User: A cysteine in a serine- and glycine-rich loop marks this site on BolA-like protein 3 from Ascaridoidea. How does an antibody Fv meet it?

Target: MLRLRLPRLLTANAHRALCSARSQTEGEKRITKLLQKRFPNATTIDVMDVSSGCGSMYQIVVECDDFKGLPKVRQHRMVTDTLKEEIASMHGVVVETSTPK

Starting Fv: VH: EVQLLESGGGLVQPGGSLRLSCAASGFDILQYPTSWVRQAPGKGLEWVSSIVGSDGSTYYADSVKGRFTISRDNSKNTLYLQMNSLRAEDTAVYYCARPGDGDKYILFEMAVWGQGTTVTVSS VL: QAVLTQPASLSASPGASASLTCTLRSGLNVGEALIYWYQQKPGSPPQYLLRYFSDLYKQQGSGVPSRFSGSKDASANAGILLISGLQSEDEADYYCMIARGRVLVFGGGTKLTVL

The two are predicted to dock like this:
């Protein structure tokens, strides 16, 4: 399965295990950087590719004081406007927003 | 109460034009992505167009691209669909729709629908 | 070839279950798709039922009974709407939908008859 990169069958299984416990994807890193720039005072920015690294579906959580006093739809739009170009290549995105405790 | 109400449908000849309206009440049309979906008589649903984001980015189905224009007017809290160069295959009930209210944003969820307005393109 | 294919009709008995399929065309992978489901009764606009990506990333629409559920059949490259404990009011047209970027695509719809 991974013969082109890895010479052994155990390496193919290790590759699957590495994907399960991997660090952030390039897509997750890029989206996180965009959100950090837009929300420099955010207490939480969590970006997860929930499509197993395919980049087709993301869950995004932003916790920031900038959301205080805003209706949920406005909070969500602040996030989705920031990610306009990235969302164009997704099949789905879930955005959760909140204010810090 | 949150409502969407379409209007402006009617009978029009091929090659003609028509503008549909979708009046929003109970919410600010600028805050939600909004879409037009149509349904030809006895047929299924077909997405037509969406307008999204604070900058008002627009997207169209290939079947209507270049002929239809989606827009919105903040002062009237209304979504529009300008339809030009109409064809018989544009005959349909036209609905407008937006996402629901919740703690999570879901891209292209269509949870609130209008009642529809009928467009008939016939000689 | 249509992007999403649904059987035109399906019949089932009250109290039984119905499994409505939404097959993605060759070249698309159901595992990468967020699938939306809508119900439409005659003379009414569509109503949102649910969305399904995986058991961890799914949502029931507001007021939609728990007997409606989503799943996927990877071997058939299809999304599935399961309706258990069928009631006469479940007789309706059912549409699946996906987004590909900012373009939305509906299936052709399935007319469910409860006999």
């Amino acid at each position: 399965m991974l013969r082109l990169r890895l010479p052994r069958l155990l390496t193919a299984n290790a590759h699957r295990a590495l994907c399960s416990a991997r660090s952030q994807t390039e897509g997750e890193k890029r989206i996180t950087k965009l959100l950090q720039k837009r929300f420099p005072n955010a207490t939480t920015i969590d970006v997860m590719d929930v499509s197993s690294g395919c980049g087709s579906m993301y869950q995004i959580v932003v916790e920031c004081d900038d959301f205080k006093g805003l209706p949920k739809v406005r909070q969500h739009r602040m996030v989705t406007d920031t990610l306009k170009e990235e969302i164009a290549s997704m099949h789905g995105v879930v955005v959760e927003t909140s204010t810090p405790k | 109460e949150v409502q969407l109400l379409e209007s402006g449908g009617g009978l029009v000849q091929p090659g003609g034009s028509l503008r549909l309206s979708c009046a929003a009440s109970g919410f600010d049309i600028l805050q939600y992505p909004t879409s037009w979906v149509r349904q030809a008589p006895g047929k299924g649903l077909e997405w037509v167009s969406s307008i999204v984001g604070s900058d008002g980015s627009t997207y169209y189905a290939d079947s209507v691209k270049g002929r239809f224009t989606i827009s919105r007017d903040n002062s009237k809290n209304t979504l529009y669909l300008q339809m030009n160069s109409l064809r018989a295959e544009d005959t349909a009930v036209y609905y407008c729709a937006r996402p629901g209210d919740g703690d999570k944003y879901i891209l292209f969820e269509m949870a609130v629908w209008g009642q529809g307005t009928t467009v008939t393109v016939s000689s | 070839q249509a992007v999403l294919t649904q059987p035109a009709s399906l019949s089932a008995s009250p109290g039984a279950s119905a499994s409505l399929t939404c097959t993605l065309r060759s070249g698309l992978n159901v595992g990468e798709a967020l699938i939306y489901w809508y119900q439409q009764k005659p003379g009414s606009p569509p109503q949102y039922l649910l969305r399904y990506f995986s058991d961890l990333y799914k949502q029931q629409g507001s007021g939609v009974p728990s007997r409606f559920s989503g799943s996927k059949d990877a071997s058939a490259n299809a999304g599935i709407l399961l309706i258990s404990g069928l009631q006469s009011e479940d007789e309706a047209d059912y549409y699946c939908m996906i987004a590909r970027g900012r373009v939305l695509v509906f299936g052709g719809g399935t007319k469910l008859t409860v006999l």

Expert: The light chain covers that cysteine, C54, along with M57, M90 and H91. The heavy chain lies against the helical stretch from V73 to K84 and the strand around V95. Antibody residues carry H: or L: and are numbered sequentially along each chain; unprefixed residues are the target's. Every structure and binding effect described here is predicted by computation, not measured.

User: What do H:Q31->D and H:I106->V do in the first round?

Expert: H:Q31 rests on V73, and H:I106 grazes V93. The modelled interaction gets much stronger, making this the baseline, the design to beat. H:D31 keeps V73, leans on R74 and forms salt bridges with R74 and R77, while H:V106 brushes V93 and V94. Pairing an acid with those arginines probably explains the gain, though neither change is tested alone.

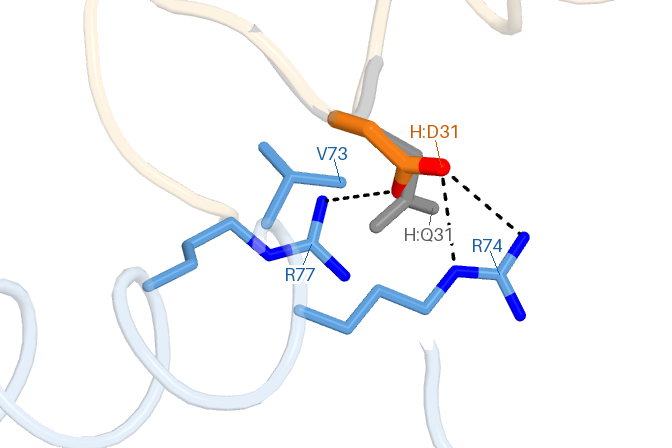
H:Q31->D beside V73, R74 and R77, with the old side chain gray, the new one orange and target residues blue. The close-ups each come from a single predicted structure, whose polar contacts are dashed; only those that persist from model to model count as bonds in the text.

User: What about H:S57->Y with H:Y105->L?

Expert: H:S57 hydrogen-bonds to K84. H:Y105 lies against H76, T80 and V95 and pairs backbones with V95. Predicted affinity is about the same, so the baseline stays. H:Y57 has no lasting contact, while H:L105 keeps H76 and the backbone bond, which may matter more than the ring.

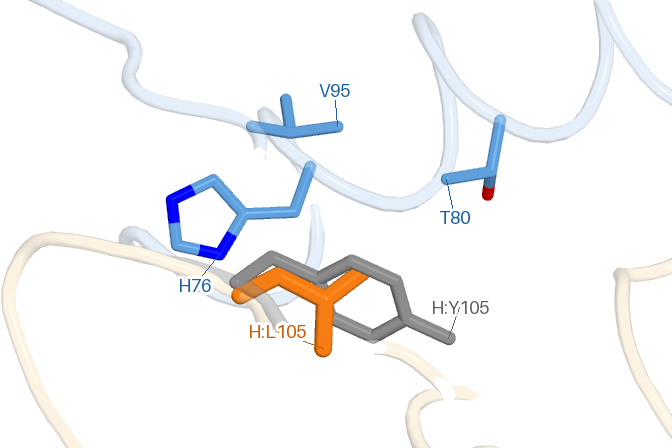
H:Y105->L near H76, T80 and V95.

User: And H:D55->K with L:E32->N?

Expert: H:D55 forms a salt bridge with K84, and L:E32 touches C54 and has a backbone hydrogen bond with S56. The pair comes out behind in the prediction and is dropped. L:N32 preserves both contacts, but H:K55 holds nothing steadily. A likely cause is the positive charge placed near K84.

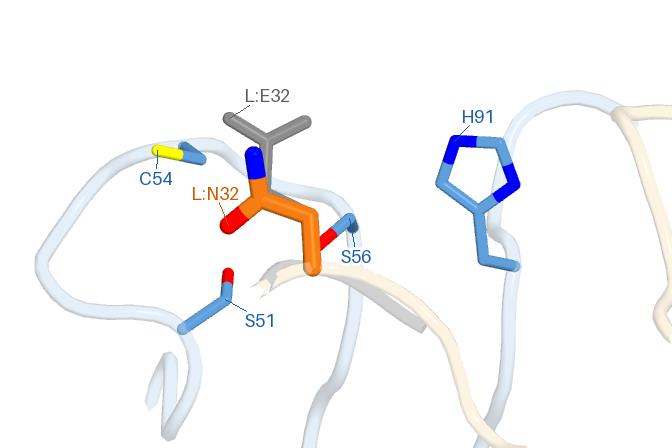
L:E32->N among S51, C54, S56 and H91.

User: How do H:L30->D and L:A33->Y fare?

Expert: H:L30 has a backbone hydrogen bond with R77, and L:A33 makes no consistent contact. This variant outperforms the baseline in silico and replaces it. H:D30 keeps the backbone bond, while L:Y33 reaches H91, packing against it and hydrogen-bonding to it. Either that reach or the extra negative charge near R77 could be responsible.

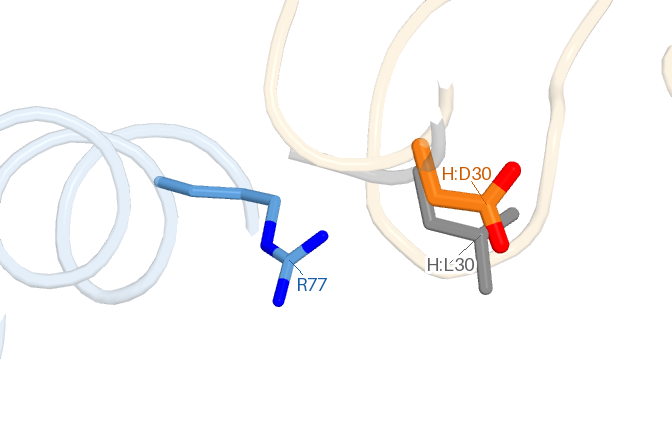
H:L30->D next to R77.

User: What happens with L:Y33->V and L:G101->M?

Expert: L:Y33 holds H91, and L:G101 bonds backbone to backbone with M90. The changes are predicted to destabilize the complex greatly, and neither is kept. L:V33 still touches H91 but loses the hydrogen bond. L:M101 loses the M90 bond and only skims A88. Nearby, L:R102 leaves I87 and L:R100 meets H91. Glycine may allow a close backbone approach that a side chain prevents, although the valine could share the blame.

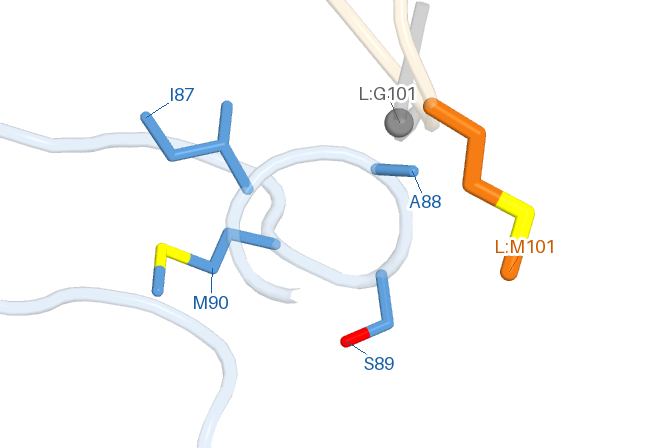
L:G101->M alongside I87, A88, S89 and M90.

User: And L:R51->Y together with L:R102->Y?

Expert: The framework residue L:R51 has no stable contact. L:R102 hydrogen-bonds to the K84 backbone and rests on I87 and A88. Predicted affinity is higher, and both changes join the baseline. L:Y102 keeps those contacts and also packs against K84, while L:Y51 grazes V94. H91 gains a backbone hydrogen bond with L:E32 and loses its bond to L:Y33. An uncharged ring plausibly suits K84 and its nonpolar neighbours better than arginine, but the credit cannot be divided.

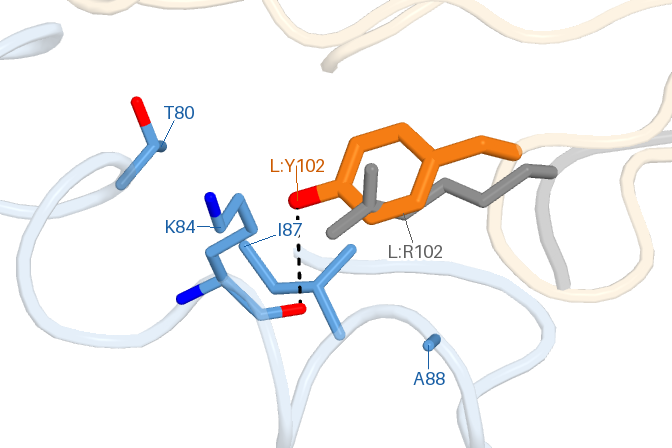
L:R102->Y with T80, K84, I87 and A88.

User: What comes of L:Y33->H and L:L34->Q?

Expert: L:Y33 sits against H91, and L:L34 against M57. The variant comes out level in the prediction and is not adopted. Both contacts survive, and L:H33 and L:R100 hydrogen-bond to H91. These positions appear to tolerate polar side chains.

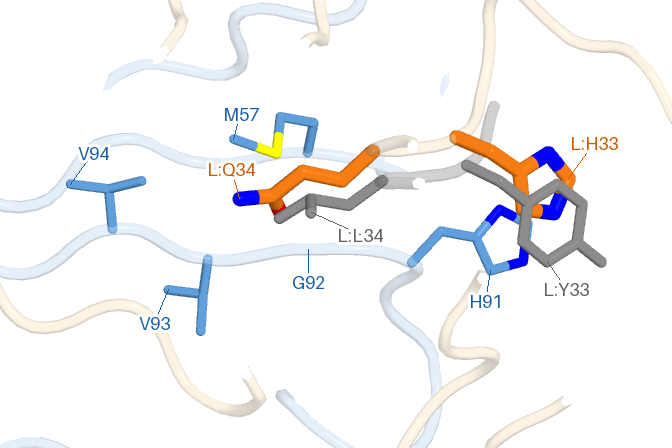
L:Y33->H and L:L34->Q near M57 and the stretch from H91 to V94.

User: Suppose the changes are L:E32->Q and L:Y33->Q?

Expert: L:E32 touches C54 and has backbone bonds with S56 and H91, while L:Y33 leans on H91. The modelled interaction is about as strong, so the baseline holds. The glutamines retain all of this, and L:Q33 and L:R100 add hydrogen bonds to H91. The charge on L:E32 seems dispensable.

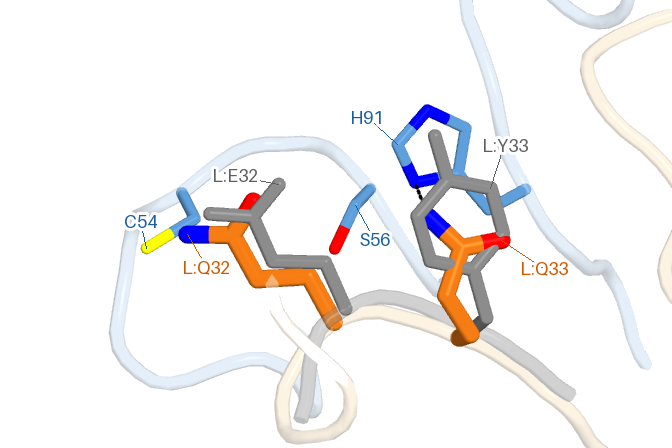
L:E32->Q and L:Y33->Q beside C54, S56 and H91.

User: How about H:S54->T with L:Y57->M?

Expert: H:S54 touches R77 and hydrogen-bonds to D81, and L:Y57 covers V50 and Q59. The pair roughly matches the baseline in silico and is set aside. H:T54 bonds to both R77 and D81, while L:M57 trades Q59 for M57 and V94. L:Y33 regains its H91 bond as L:E32 loses its S56 bond, so the exchanges may cancel.

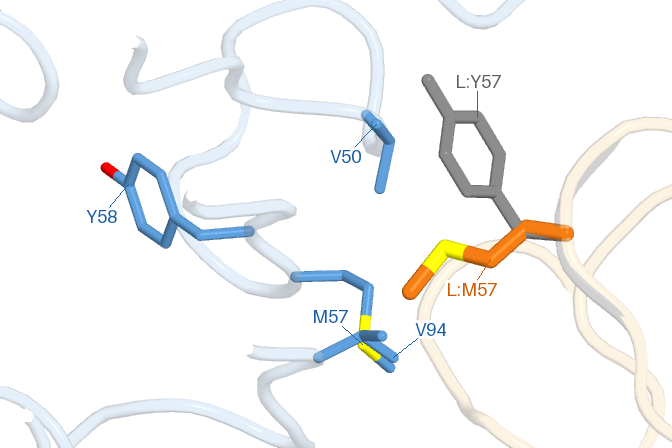
L:Y57->M among V50, M57, Y58 and V94.

User: What do H:Y32->I and H:D55->Q do?

Expert: H:Y32 rests on V73, and H:D55 pairs with K84. Predicted affinity hardly moves, and the baseline stays. H:I32 only brushes V73, H:Q55 loses the salt bridge, and L:Y102 stops packing against K84. In possible compensation, H:D30 bridges to R77 and H:L107 settles on I87 and V93. Neutralizing H:D55 thus looks easier to absorb than reversing its charge.

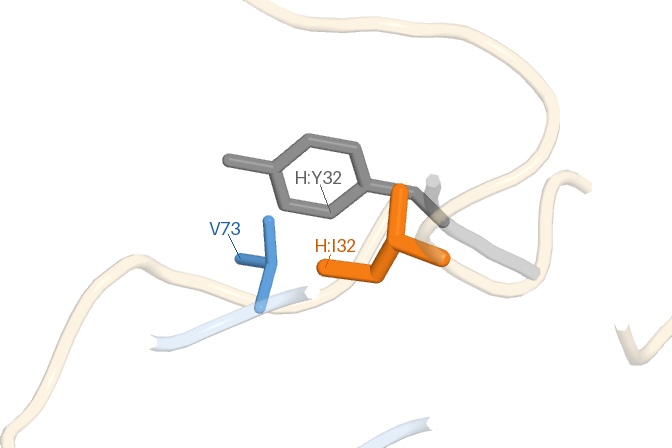
H:Y32->I next to V73.

User: And a round with H:D30->E and L:A99->S?

Expert: H:D30 has its backbone bond with R77, and L:A99 lightly touches M90 and H91. The changes are predicted to leave stability about the same, and neither carries forward. H:E30 keeps that bond, and L:S99 hydrogen-bonds to the H91 backbone, perhaps merely replacing a bond to water.

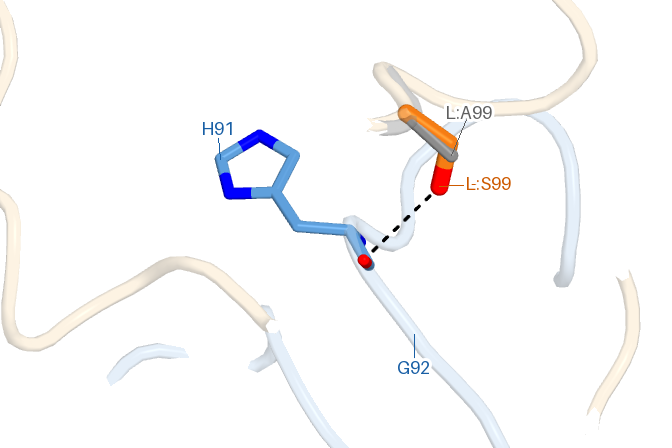
L:A99->S by H91 and G92.

User: What about H:K104->G with H:Y105->F?

Expert: H:K104 lies along V94 and E96, and H:Y105 against H76, T80 and V95. The prediction is about even, leaving the baseline in place. H:G104 just skims R8, V95 and E96, while H:F105 keeps H76, T80 and the V95 backbone bond. L:L56 also picks up P7. Again, the backbone pairing may be what counts.

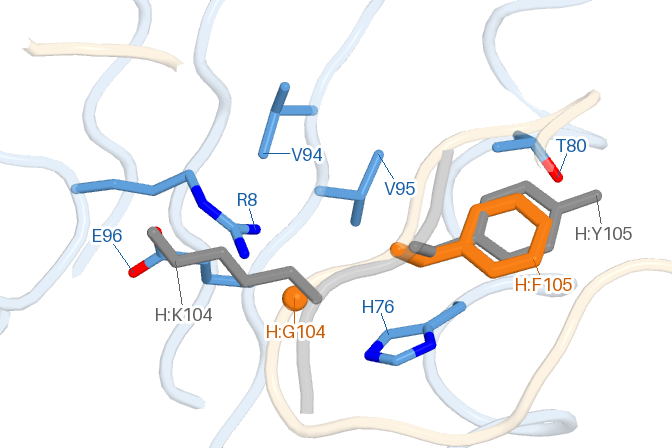
H:K104->G and H:Y105->F with R8, H76, T80, V94, V95 and E96.

User: How do L:E32->Y and L:G101->V compare?

Expert: L:E32 contacts C54, S56 and H91, and L:G101 pairs with the M90 backbone. The modelled interaction gets far weaker, so both are discarded. L:Y32 keeps its contacts, but L:V101 loses M90 and rests on A88. L:Y102 also stops packing against K84, though H:L107 gains packing and a backbone bond with V93. Both glycine replacements lose the M90 bond and accompany large setbacks, which implicates that position without isolating it.

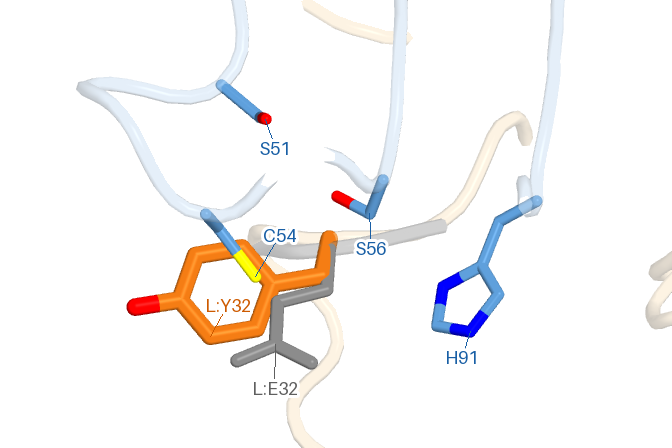
L:E32->Y among S51, C54, S56 and H91.

User: And H:K104->R plus H:L107->F?

Expert: H:K104 touches V94 and E96, while H:L107 only grazes I87 and V93. In silico the variant performs like the baseline, which stands. H:R104 adds a salt bridge with E96, and H:F107 presses on T80, I87 and V93 and pairs backbones with V93. The contacts do not explain why no gain follows.

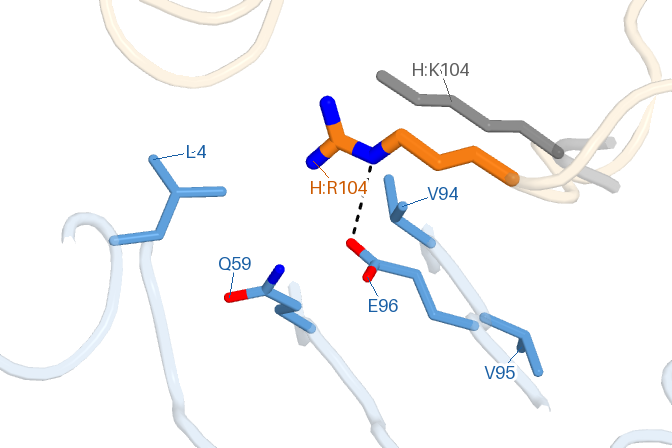
H:K104->R near Q59, V94, V95 and E96.

User: What follows from H:D30->E and L:F53->Y?

Expert: H:D30 has the backbone bond with R77, and L:F53 spans V50, S51 and M57. Predicted affinity is similar, so nothing is adopted. H:E30 keeps its bond, L:Y53 retains only M57, and L:E32 loses its backbone bonds with S56 and H91. This region seems to have some slack.

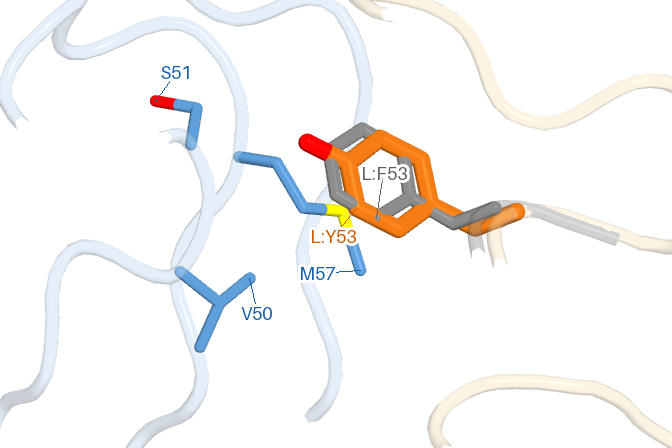
L:F53->Y beside V50, S51 and M57.

User: What about H:D28->I with H:D31->N?

Expert: H:D28 forms a salt bridge with R74, while H:D31 bridges to R74 and R77 and touches V73. The modelled interaction is essentially unchanged, as is the baseline. H:I28 has no steady partner, and H:N31 keeps V73 and hydrogen-bonds to R74. Elsewhere, H:L107 packs against V93 and L:Y33 bonds to H91. Those gains may offset the lost bridges, or the first round may owe less to charge than to a short polar side chain or to H:V106.

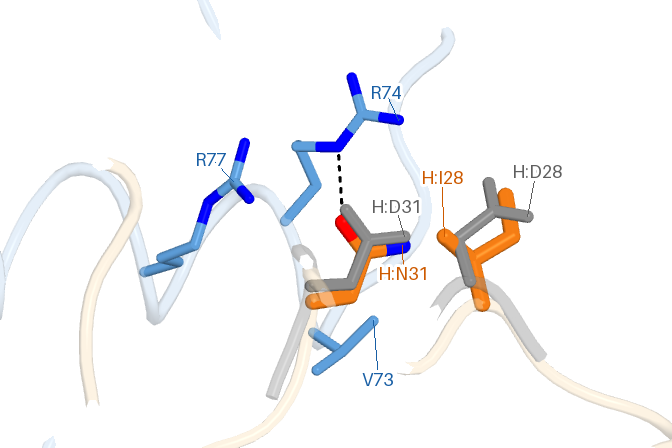
H:D28->I and H:D31->N near V73, R74 and R77.

User: Which design ranks highest overall?

Expert: The baseline from round six, carrying H:L30->D, H:Q31->D, H:I106->V, L:A33->Y, L:R51->Y and L:R102->Y. It comes out far ahead of the start in the prediction, with a confidently modelled interface.

Its sequence: VH: EVQLLESGGGLVQPGGSLRLSCAASGFDIDDYPTSWVRQAPGKGLEWVSSIVGSDGSTYYADSVKGRFTISRDNSKNTLYLQMNSLRAEDTAVYYCARPGDGDKYVLFEMAVWGQGTTVTVSS VL: QAVLTQPASLSASPGASASLTCTLRSGLNVGEYLIYWYQQKPGSPPQYLLYYFSDLYKQQGSGVPSRFSGSKDASANAGILLISGLQSEDEADYYCMIARGYVLVFGGGTKLTVL

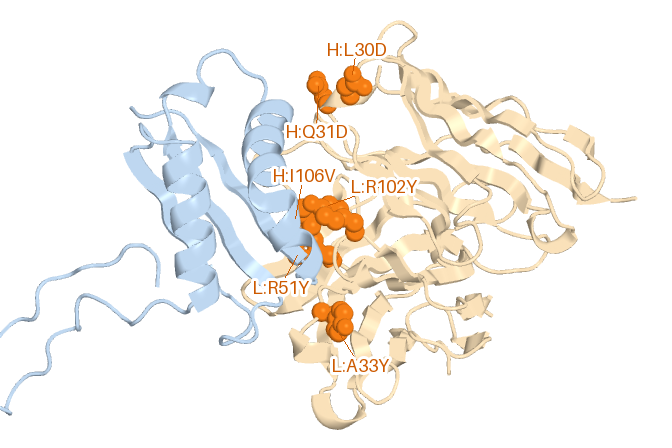
The whole complex, with the target pale blue, the binder pale orange and side chains that differ from the start as orange spheres.

User: So what does this target want from a binder?

Expert: Because the changes come in pairs, each preference is an inference. Along the helix, the predictions favor short acidic or polar side chains facing R74 and R77, as with H:D30 and H:D31, and a small hydroxyl like that of H:S54 at D81. They favor an uncharged aromatic, L:Y102, over K84, I87 and A88, and a side chain able to reach and hydrogen-bond to H91, where histidine or glutamine can stand in for L:Y33. H:V106 and L:Y51, both near V94, may share in the gains.

Backbone pairing appears to anchor the rest. H:Y105 bonds to V95, as do leucine and phenylalanine in its place, whereas L:G101 bonds to M90 and neither replacement does. The predictions therefore argue most against bulk in place of L:G101, and also against a positive charge in place of H:D55, opposite K84. Extra contacts alone do not reliably raise predicted affinity.